Side-chain changes in a nanobody directed at an MmcQ-like protein

The starting design is a 122-residue nanobody modelled against an MmcQ-like protein from Bacteroidota. Nothing was measured in the laboratory: every structure and outcome is a computational prediction.

Target: MDIGFFREYCLSKAGTSEETPFDANTLCFKVGGKIFAIIDIELFESVNLKCEPEYAVELREQYSAIVPGFHMNKKHWNTVTFNKGLSDRFVLELVDHSYNLVFQSLPKKVKGTISLS

Starting nanobody: QVQLVESGGGSAQPGGSLRLSCAVSGSGFTIMALGWFRQAPGKQRELVARITARRGTINYADSVKGRFTISRDNGWNTVYLQSNSLKPEDSAVYYCNVKVLDIDDDIALEYWGQGTQVTVSS

Computed backbone of the complex, before any changes:
């Protein structure tokens, strides 16, 4: 997975932005002001992604590259490690899953604004 | 809600030491960074030290490197600043700072303590 490609993929989604709210190396991708993906810019070894709890457990059982979110709410967040047996396509599908979860949690007015853009 | 309570400030002589503590309380959040900032009269608030949750990366201001040590307890309920070899230019109000991810809303939030005065006599 290339960091430039990953960043462009996240930002290509409707209503997205990026910021470094915690420190200069922690890049967060947001939709409608809510965070759906978190990476370390310098290391770029993994991404934290939101996931439905039952699906998160299934993924962790099936893939060694997917573990409970490190220093995150472990019920709803996974750490997904790049270049550890997952295809780039599958990692991007997990990004889409996270984006959709966070998008669906947005206020109806905000969702409407993003959908029209 | 996050609440921050600083303690351990006060007066010291040059070359002395103070240990600052910040108790972090509340629920509904994940701590992403803990740190100390300071503000001297007529100056902007500046970073003194920070520790990140994801990598445990510690950053110090150049002016305190080698003299100050940031640490935290295992539960992330308390952050400390061990301030050794104090100088008059270290005199400032010291603020605890925490950056969190809100569990329910997935937003980044920042909280500040009330501040504790550190005064190093000239």
């Amino acid at each position: 997975m290339d960091i430039g490609f990953f960043r462009e993929y996240c930002l290509s989604k409707a209503g997205t932005s990026e910021e470094t709210p915690f420190d200069a190396n922690t890049l967060c991708f947001k939709v409608g002001g809510k965070i759906f993906a978190i990476i370390d810019i310098e290391l770029f070894e993994s991404v934290n992604l939101k996931c439905e709890p039952e699906y998160a457990v299934e993924l962790r059982e099936q893939y060694s590259a997917i573990v409970p979110g490190f220093h995150m709410n472990k019920k709803h967040w996974n750490t997904v490690t790049f270049n550890k047996g997952l295809s780039d396509r599958f990692v991007l599908e997990l990004v889409d899953h996270s984006y959709n979860l966070v998008f669906q949690s947005l206020p109806k007015k905000v969702k409407g604004t993003i959908s029209l853009s | 809600q996050v609440q921050l309570v600083e303690s351990g400030g006060g007066s010291a002589q040059p070359g002395g030491s103070l240990r600052l503590s910040c108790a972090v309380s509340g629920s509904g959040f994940t701590i992403m960074a803990l740190g100390w900032f300071r503000q001297a009269p007529g100056k902007q608030r500046e970073l003194v030290a920070r520790i990140t949750a994801r990598r445990g990366t510690i950053n110090y201001a150049d002016s305190v490197k080698g003299r100050f040590t940031i640490s935290r307890d295992n539960g992330w309920n308390t952050v400390y600043l061990q301030s050794n070899s104090l100088k008059p230019e270290d005199s400032a109000v010291y603020y605890c700072n925490v950056k969190v991810l809100d569990i329910d809303d997935d937003i980044a939030l920042e909280y500040w303590g009330q501040g504790t005065q550190v005064t190093v006599s000239s």

Numbering is sequential along each chain, not by antibody convention. In CDR1, Thr30 and Met32 rest on target Met72. CDR2 reaches target Asp23, Ile38 and His71, and its Arg55 pairs with target Asp40. CDR3 lies across target Phe22, Ile35 and Trp77, and its Asp106 pairs with target Lys50. Mutations are always in the nanobody, and each variant is built on and compared with the working design, the best so far.

(1) Ala53→Gly + Arg55→Lys + Val100→Leu is predicted to impair binding and is set aside. In CDR2, Gly53 loses the packing and backbone hydrogen bond to target His71, while Lys55 trades the salt bridge with target Asp40 for one with Glu45. Position 100 in CDR3 still only grazes the target. New hydrogen bonds elsewhere apparently do not compensate.

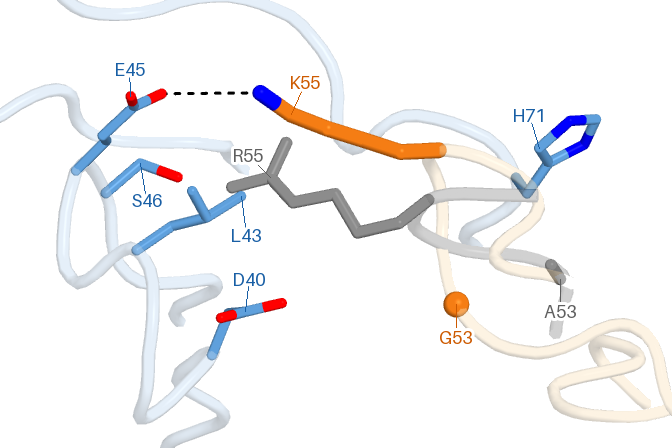
Arg55→Lys and Ala53→Gly near target Asp40, Glu45 and His71, with old side chains gray, new ones orange and target residues blue. Each close-up shows one of several predicted models, with close polar atoms joined by dashes; the text counts only contacts that most of the models share.

(2) With Lys99→Arg, the binder is predicted to bind about as well as before, so the working design stands. This CDR3 residue still packs against target Phe22, and arginine adds hydrogen bonds to the backbone of Pro21 and Phe22. Extra hydrogen bonds evidently need not bring a net gain.

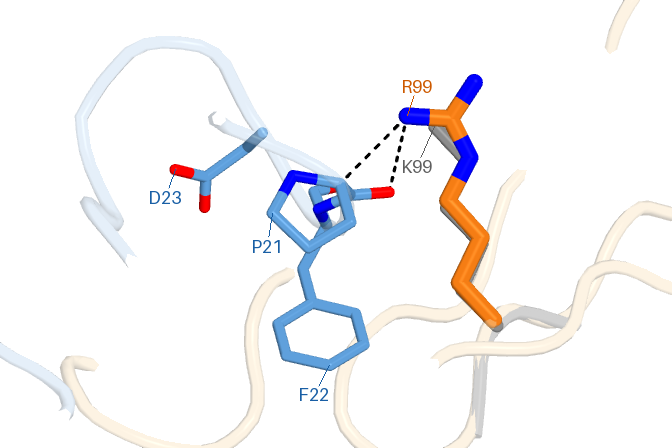
Lys99→Arg beside target Pro21, Phe22 and Asp23.

(3) Arg50→Phe + Arg55→Gly + Ile103→Thr leaves the modelled hold on the target much as it was and is not adopted. In CDR2, Phe50 gains packing on target Asp23, but Gly55 gives up the Asp40 salt bridge. In CDR3, Thr103 loses contact with target Asn73. The lost contacts may be dispensable, or the effects may cancel.

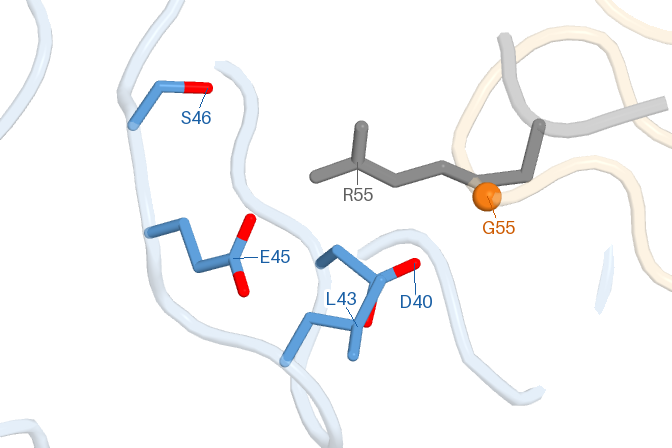
Arg55→Gly near target Asp40, Leu43 and Glu45.

(4) Carrying Thr52→Asn, the binder forms a stronger predicted interaction, and this becomes the working design. Threonine at this CDR2 position only packs against target Asp23, whereas asparagine also hydrogen-bonds to Asp23 and Thr26. Its amide reaches farther and can both donate and accept hydrogen bonds, which plausibly suits this polar patch. Neighbouring Arg54 and Arg55 also gain bonds to the target backbone.

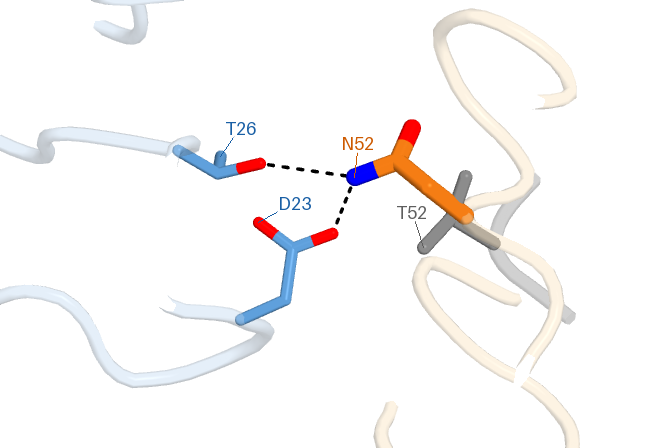
Thr52→Asn with target Asp23 and Thr26.

(5) Were the binder to take on Leu101→Ile + Asp106→Ile + Ile107→Leu, all in CDR3, the expected result would be a large loss of binding. Ile101 leaves target Ile35 and Trp77 for Met72. Ile106 keeps the backbone hydrogen bond to target Ile35 but cannot form the Lys50 salt bridge, while Leu107 still rests on Lys34. The lost charge pair and shifted packing are both plausible causes. The variant is dropped.

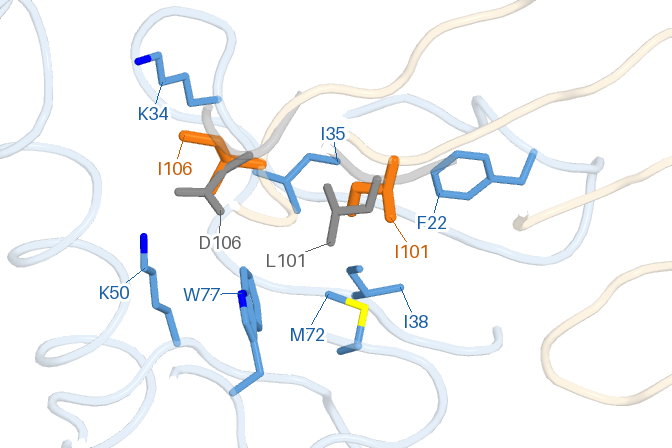
Asp106→Ile and Leu101→Ile among target Ile35, Lys50, Met72 and Trp77.

(6) Arg54→Asn + Val100→Ile + Ile107→Arg is predicted to impair binding and is not kept. Arg54 in CDR2 packs on target Ile38 and Ile39 and hydrogen-bonds to Ile38, Ser46 and Asn48. Asparagine, probably too short, loses this network. Ile100 remains peripheral, and the new bonds from Arg107 to the backbone of target Gly32 and Gly33 do not rescue the variant.

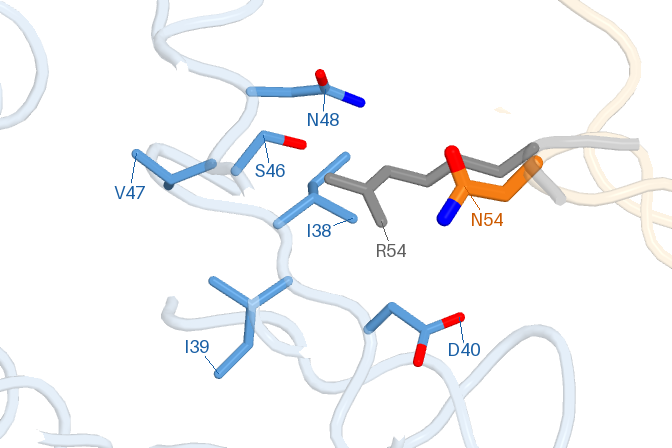
Arg54→Asn near target Ile38, Ser46 and Asn48.

(7) With Ala108→Val, the binder ends up binding worse in the model, so alanine stays. Both side chains pack against target Pro21 and Phe22, but with valine in CDR3, Arg54 and Arg55 in CDR2 each lose a hydrogen bond. The branched side chain may nudge the whole nanobody out of position.

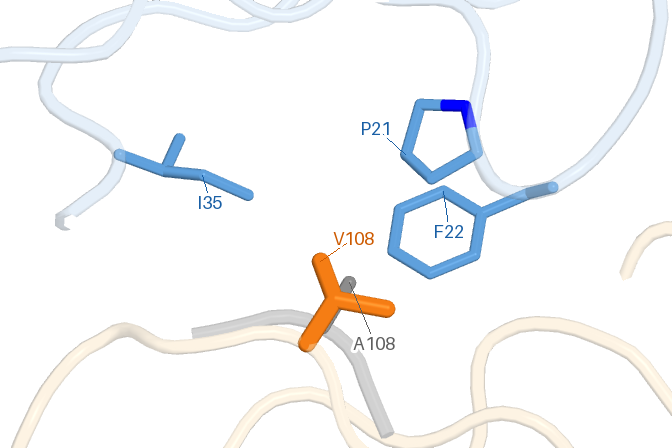
Ala108→Val against target Pro21 and Phe22.

(8) Ala108→Phe leaves the predicted hold on the target much looser and is discarded. The ring extends beyond target Pro21 and Phe22 to Cys28 and Ile35, yet the same CDR2 hydrogen bonds disappear. Added hydrophobic contact seems to come at the expense of the overall fit.

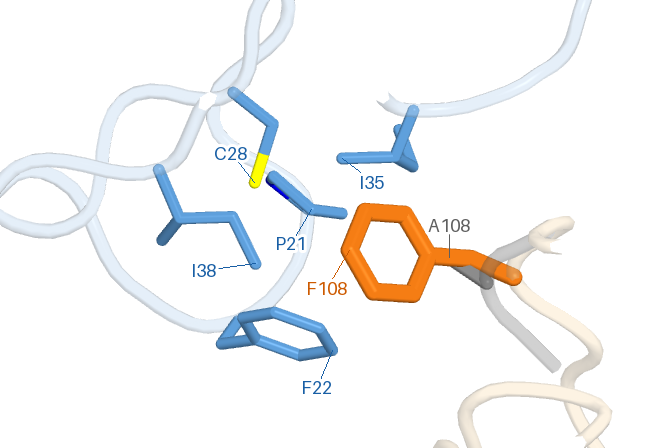
Ala108→Phe among target Pro21, Phe22, Cys28 and Ile35.

(9) Carrying Ala53→Leu + Ile103→Phe + Ile107→Val, the binder forms a weaker computed interaction, and the working design is unchanged. Leu53 loses the backbone hydrogen bond to target His71, and Arg54 and Arg55 lose bonds to the target backbone. Phe103 and Val107 keep their contacts with target Asn73 and Lys34. A disturbed CDR2 may be responsible, although no mutation is isolated.

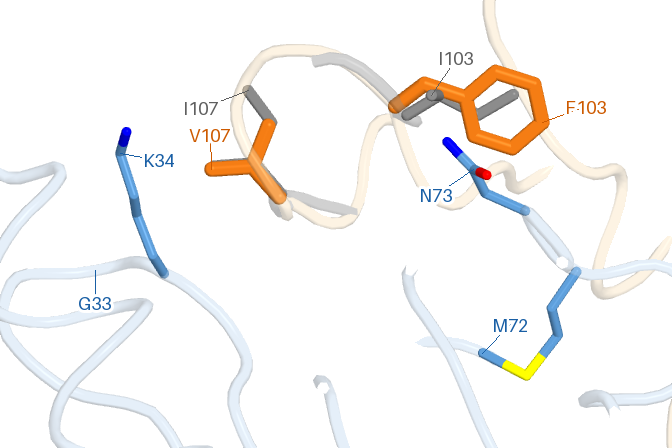
Ile107→Val and Ile103→Phe near target Lys34 and Asn73.

(10) Were the binder to take on Ala33→Tyr in CDR1, the predicted result would be a loss of binding, so it is left out. Tyrosine, like alanine, only brushes target Phe22, while Asn52 loses its bond to target Thr26 and Arg55 its bond to Leu43. The ring may displace neighbouring loops without adding useful contact.

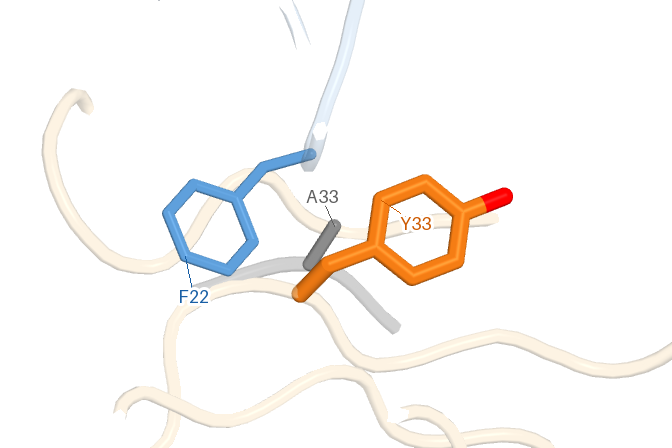
Ala33→Tyr near target Phe22.

(11) Thr30→Asp + Lys99→Arg + Asp105→Asn is predicted to improve binding and gives the new working design. In CDR1, Thr30 hydrogen-bonds to the backbone of target His71; Asp30 instead bonds to that of Met72 and Asn73, as suits a carboxylate facing backbone NH groups. It also packs on target Phe70, as Met32 and Leu101 now do. Arg99 bonds to the target Phe22 backbone, and Asn105 stays marginal. Because Lys99→Arg alone was neutral, Asp30 is a plausible but unproven source of the gain.

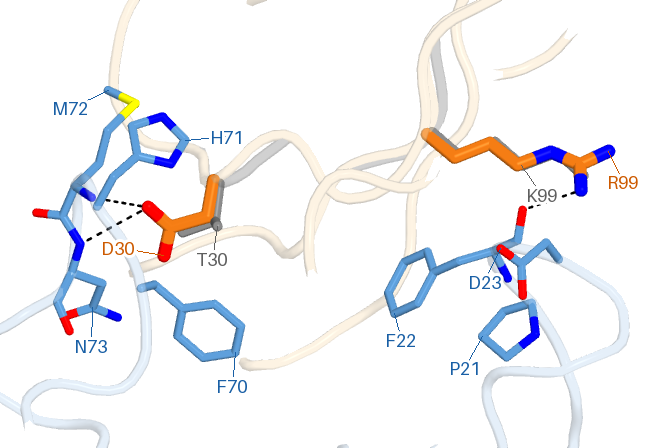
Thr30→Asp and Lys99→Arg with target Phe22 and the Phe70 to Asn73 loop.

(12) With Ala53→Thr + Arg55→Gln + Ile107→Thr, the binder is predicted to bind better, and all three are carried forward. Arg55 at this stage only packs on target Asp40 and Leu43. Gln55 hydrogen-bonds to Asp40 and the Leu43 backbone, and Arg54 gains a salt bridge with Asp40. Position 53 has no stable contact either way, and Thr107 largely withdraws from target Lys34. The reorganized bonding around Asp40 may explain the gain.

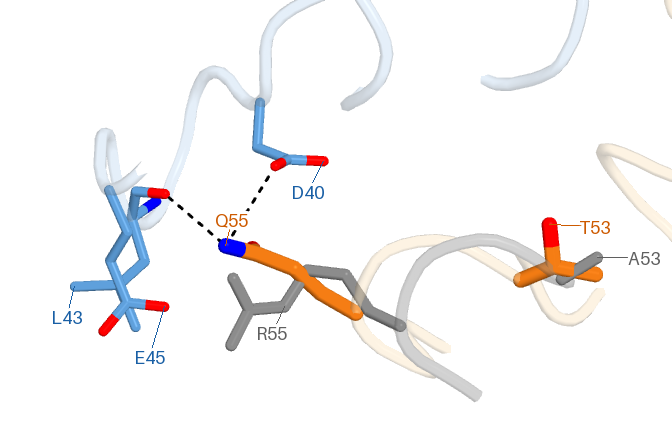
Arg55→Gln and Ala53→Thr, with target Asp40, Leu43 and Glu45.

(13) Asp30→Glu + Ala33→Leu + Arg54→Lys leaves the modelled hold looser and is not adopted. Glu30 preserves the backbone bonds, and Leu33 shifts from target Phe22 to Asp23. Lys54 keeps only the bond to target Asn48, losing Ile38, Asp40 and Ser46. Positive charge alone seems no substitute for arginine's broad guanidinium group, though the other mutations may contribute.

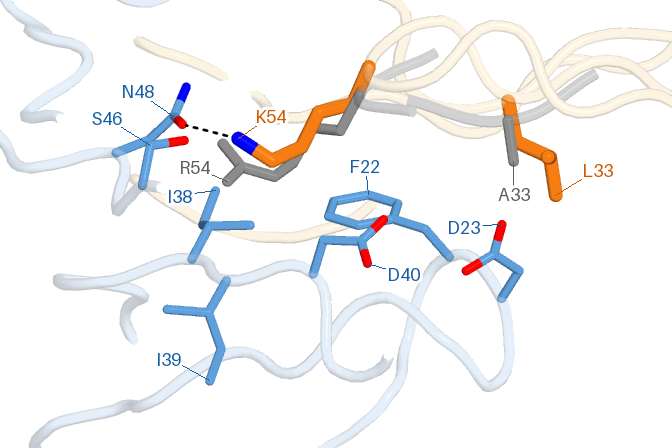
Arg54→Lys and Ala33→Leu near target Phe22, Asp23, Asp40, Ser46 and Asn48.

(14) Carrying Asn52→Ser + Asp106→Asn + Thr107→Ser, the binder forms a weaker predicted interaction, so none is retained. Ser52 still bonds to target Asp23 but no longer packs against it. Asn106 replaces the salt bridge to target Lys50 with a hydrogen bond and loses Trp77, while Ser107 remains peripheral. The loss of charge and of packing could each contribute.

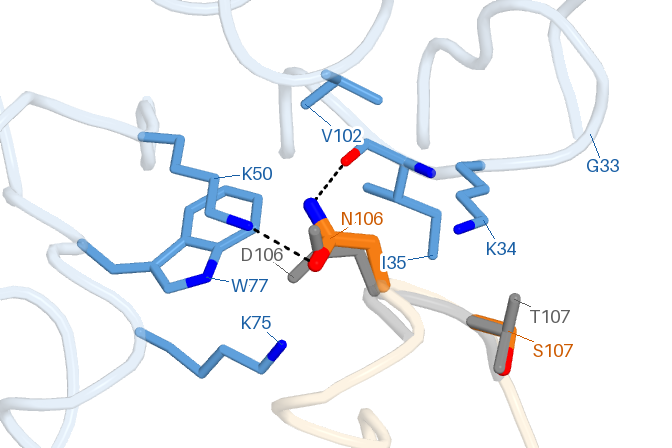
Asp106→Asn and Thr107→Ser near target Ile35, Lys50 and Trp77.

(15) Were the binder to take on Asn52→Ser + Gln55→Leu + Arg99→Pro, the computed result would be a large loss of binding. Ser52 again loses packing on target Asp23. Leu55 cannot reproduce the hydrogen bonds to target Asp40 and Leu43, nor Pro99 those to Pro21 and Phe22. Proline may also distort CDR3, and Asp30 loses part of its grip on the target loop. The variant is rejected.

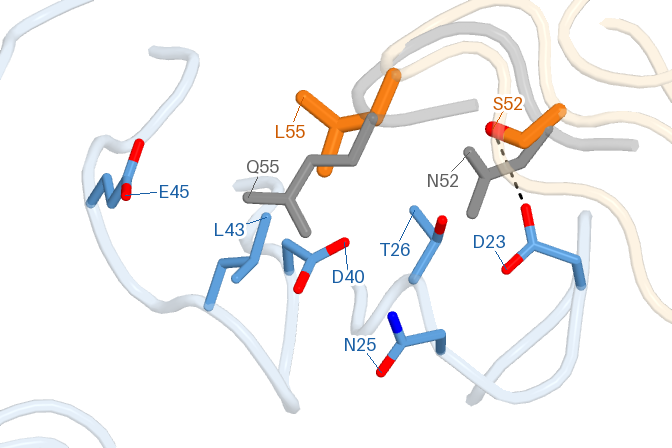
Gln55→Leu and Asn52→Ser near target Asp23, Asp40 and Leu43.

(16) Ser27→Asn + Asp30→Ser + Arg99→Ser is expected to impair binding and is set aside. Position 27 in CDR1 goes from slight contact to none that lasts. Ser30 bonds to the backbone of target His71 but no longer Met72 or Asn73, Ser99 loses the bonds to target Pro21 and Phe22, and packing on Phe70 is lost. Serine appears too short to bridge these sites.

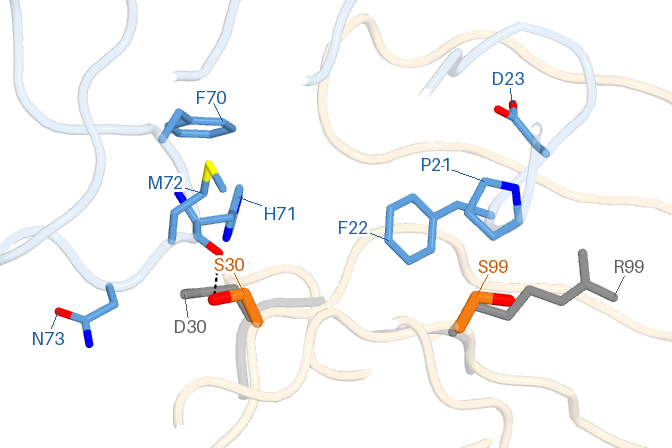
Asp30→Ser and Arg99→Ser with target Pro21, Phe22 and the Phe70 to Asn73 loop.

(17) With Ala108→Arg, the binder ends up binding far worse by prediction, and alanine is retained. The complex cannot be modelled reliably, so no new contacts can be assigned. As with valine and phenylalanine, the likely difficulty is limited room against target Pro21 and Phe22, here compounded by a charge.

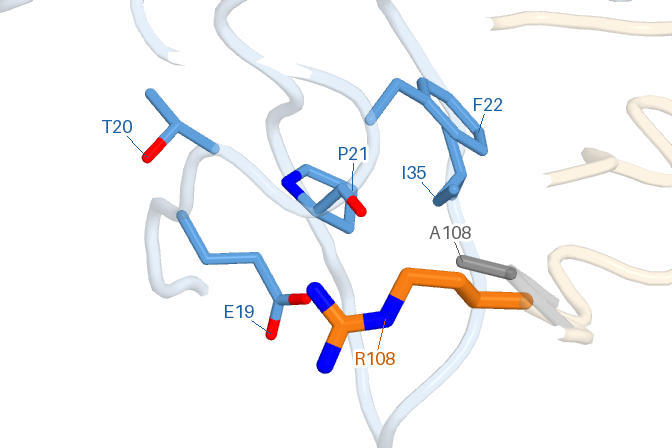
Ala108→Arg laid onto the earlier design's pose, near target Glu19, Pro21 and Phe22.

(18) Leu101→Trp leaves the predicted hold much looser and is not kept. Leucine packs between target Phe70 and Trp77; tryptophan keeps Trp77 but exchanges Phe70 for Ile38 and Met72. Asp30 also loses contact with target Phe70 and His71. Shape seems to matter here as well as hydrophobicity, consistent with the poor showing of the variant containing Ile101.

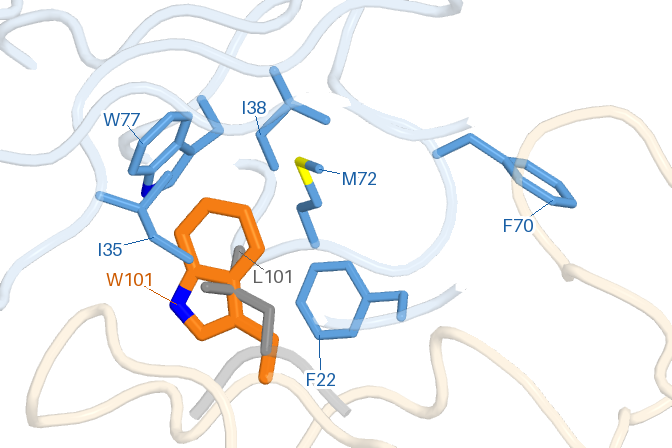
Leu101→Trp among target Ile38, Phe70, Met72 and Trp77.

(19) Carrying Thr57→Tyr + Ile103→Tyr + Asp106→Phe, the binder forms a far weaker modelled interaction, and the variant is dropped. Tyr57 in CDR2 still rests on target Asn25, and Tyr103 keeps Asn73 but loses Met72. Phe106 packs on target Lys50 and Trp77 without the salt bridge, and Asp30 loses backbone bonds. Every replacement of Asp106 accompanies a predicted loss, which suggests its charge matters, although none is tested alone.

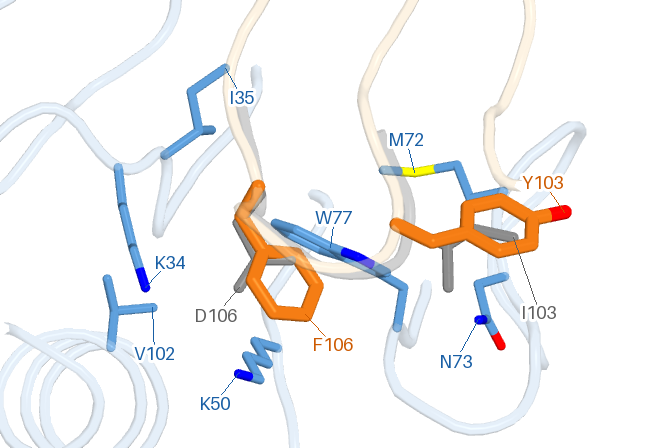
Asp106→Phe and Ile103→Tyr near target Lys50, Met72, Asn73 and Trp77.

The best design overall is variant 12, which carries Thr30→Asp + Thr52→Asn + Ala53→Thr + Arg55→Gln + Lys99→Arg + Asp105→Asn + Ile107→Thr. It is predicted to bind far better than the starting design, with a confidently modelled interface.

Final nanobody: QVQLVESGGGSAQPGGSLRLSCAVSGSGFDIMALGWFRQAPGKQRELVARINTRQGTINYADSVKGRFTISRDNGWNTVYLQSNSLKPEDSAVYYCNVRVLDIDNDTALEYWGQGTQVTVSS

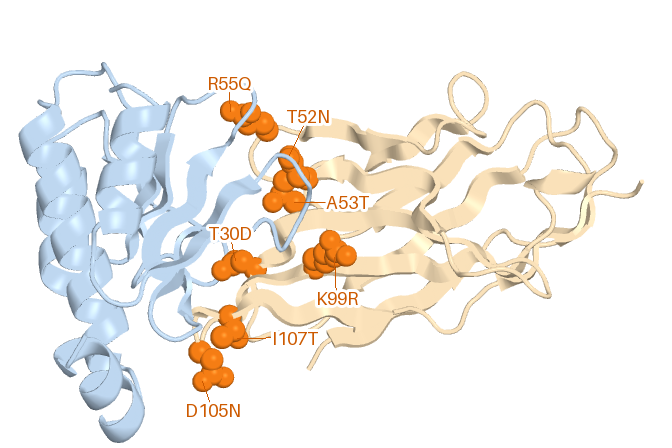
The final complex, with the target pale blue, the binder pale orange and side chains that differ from the start as orange spheres.

The predictions favor a binder that surrounds a closely fitted hydrophobic patch with well-matched polar groups. The patch comprises Met32 on target Phe22, Ile38 and Phe70, Leu101 on target Phe70 and Trp77, and small alanines at 33 and 108 against target Phe22. Among polar residues, the clearest case is Asn52 at target Asp23. Evidence from combined mutations also favors Asp30 against the backbone of target His71 to Asn73, Arg54 spanning target Asp40, Ser46 and Asn48, Gln55 at target Asp40 and Leu43, and Asp106 paired with target Lys50. Arg99 bonds to the target backbone but brings no predicted gain alone. The changes to avoid are added bulk at 33, 101 or 108, even where it makes new contacts, and probably shortening the side chains at 30, 52 or 54 or removing the charge at 106.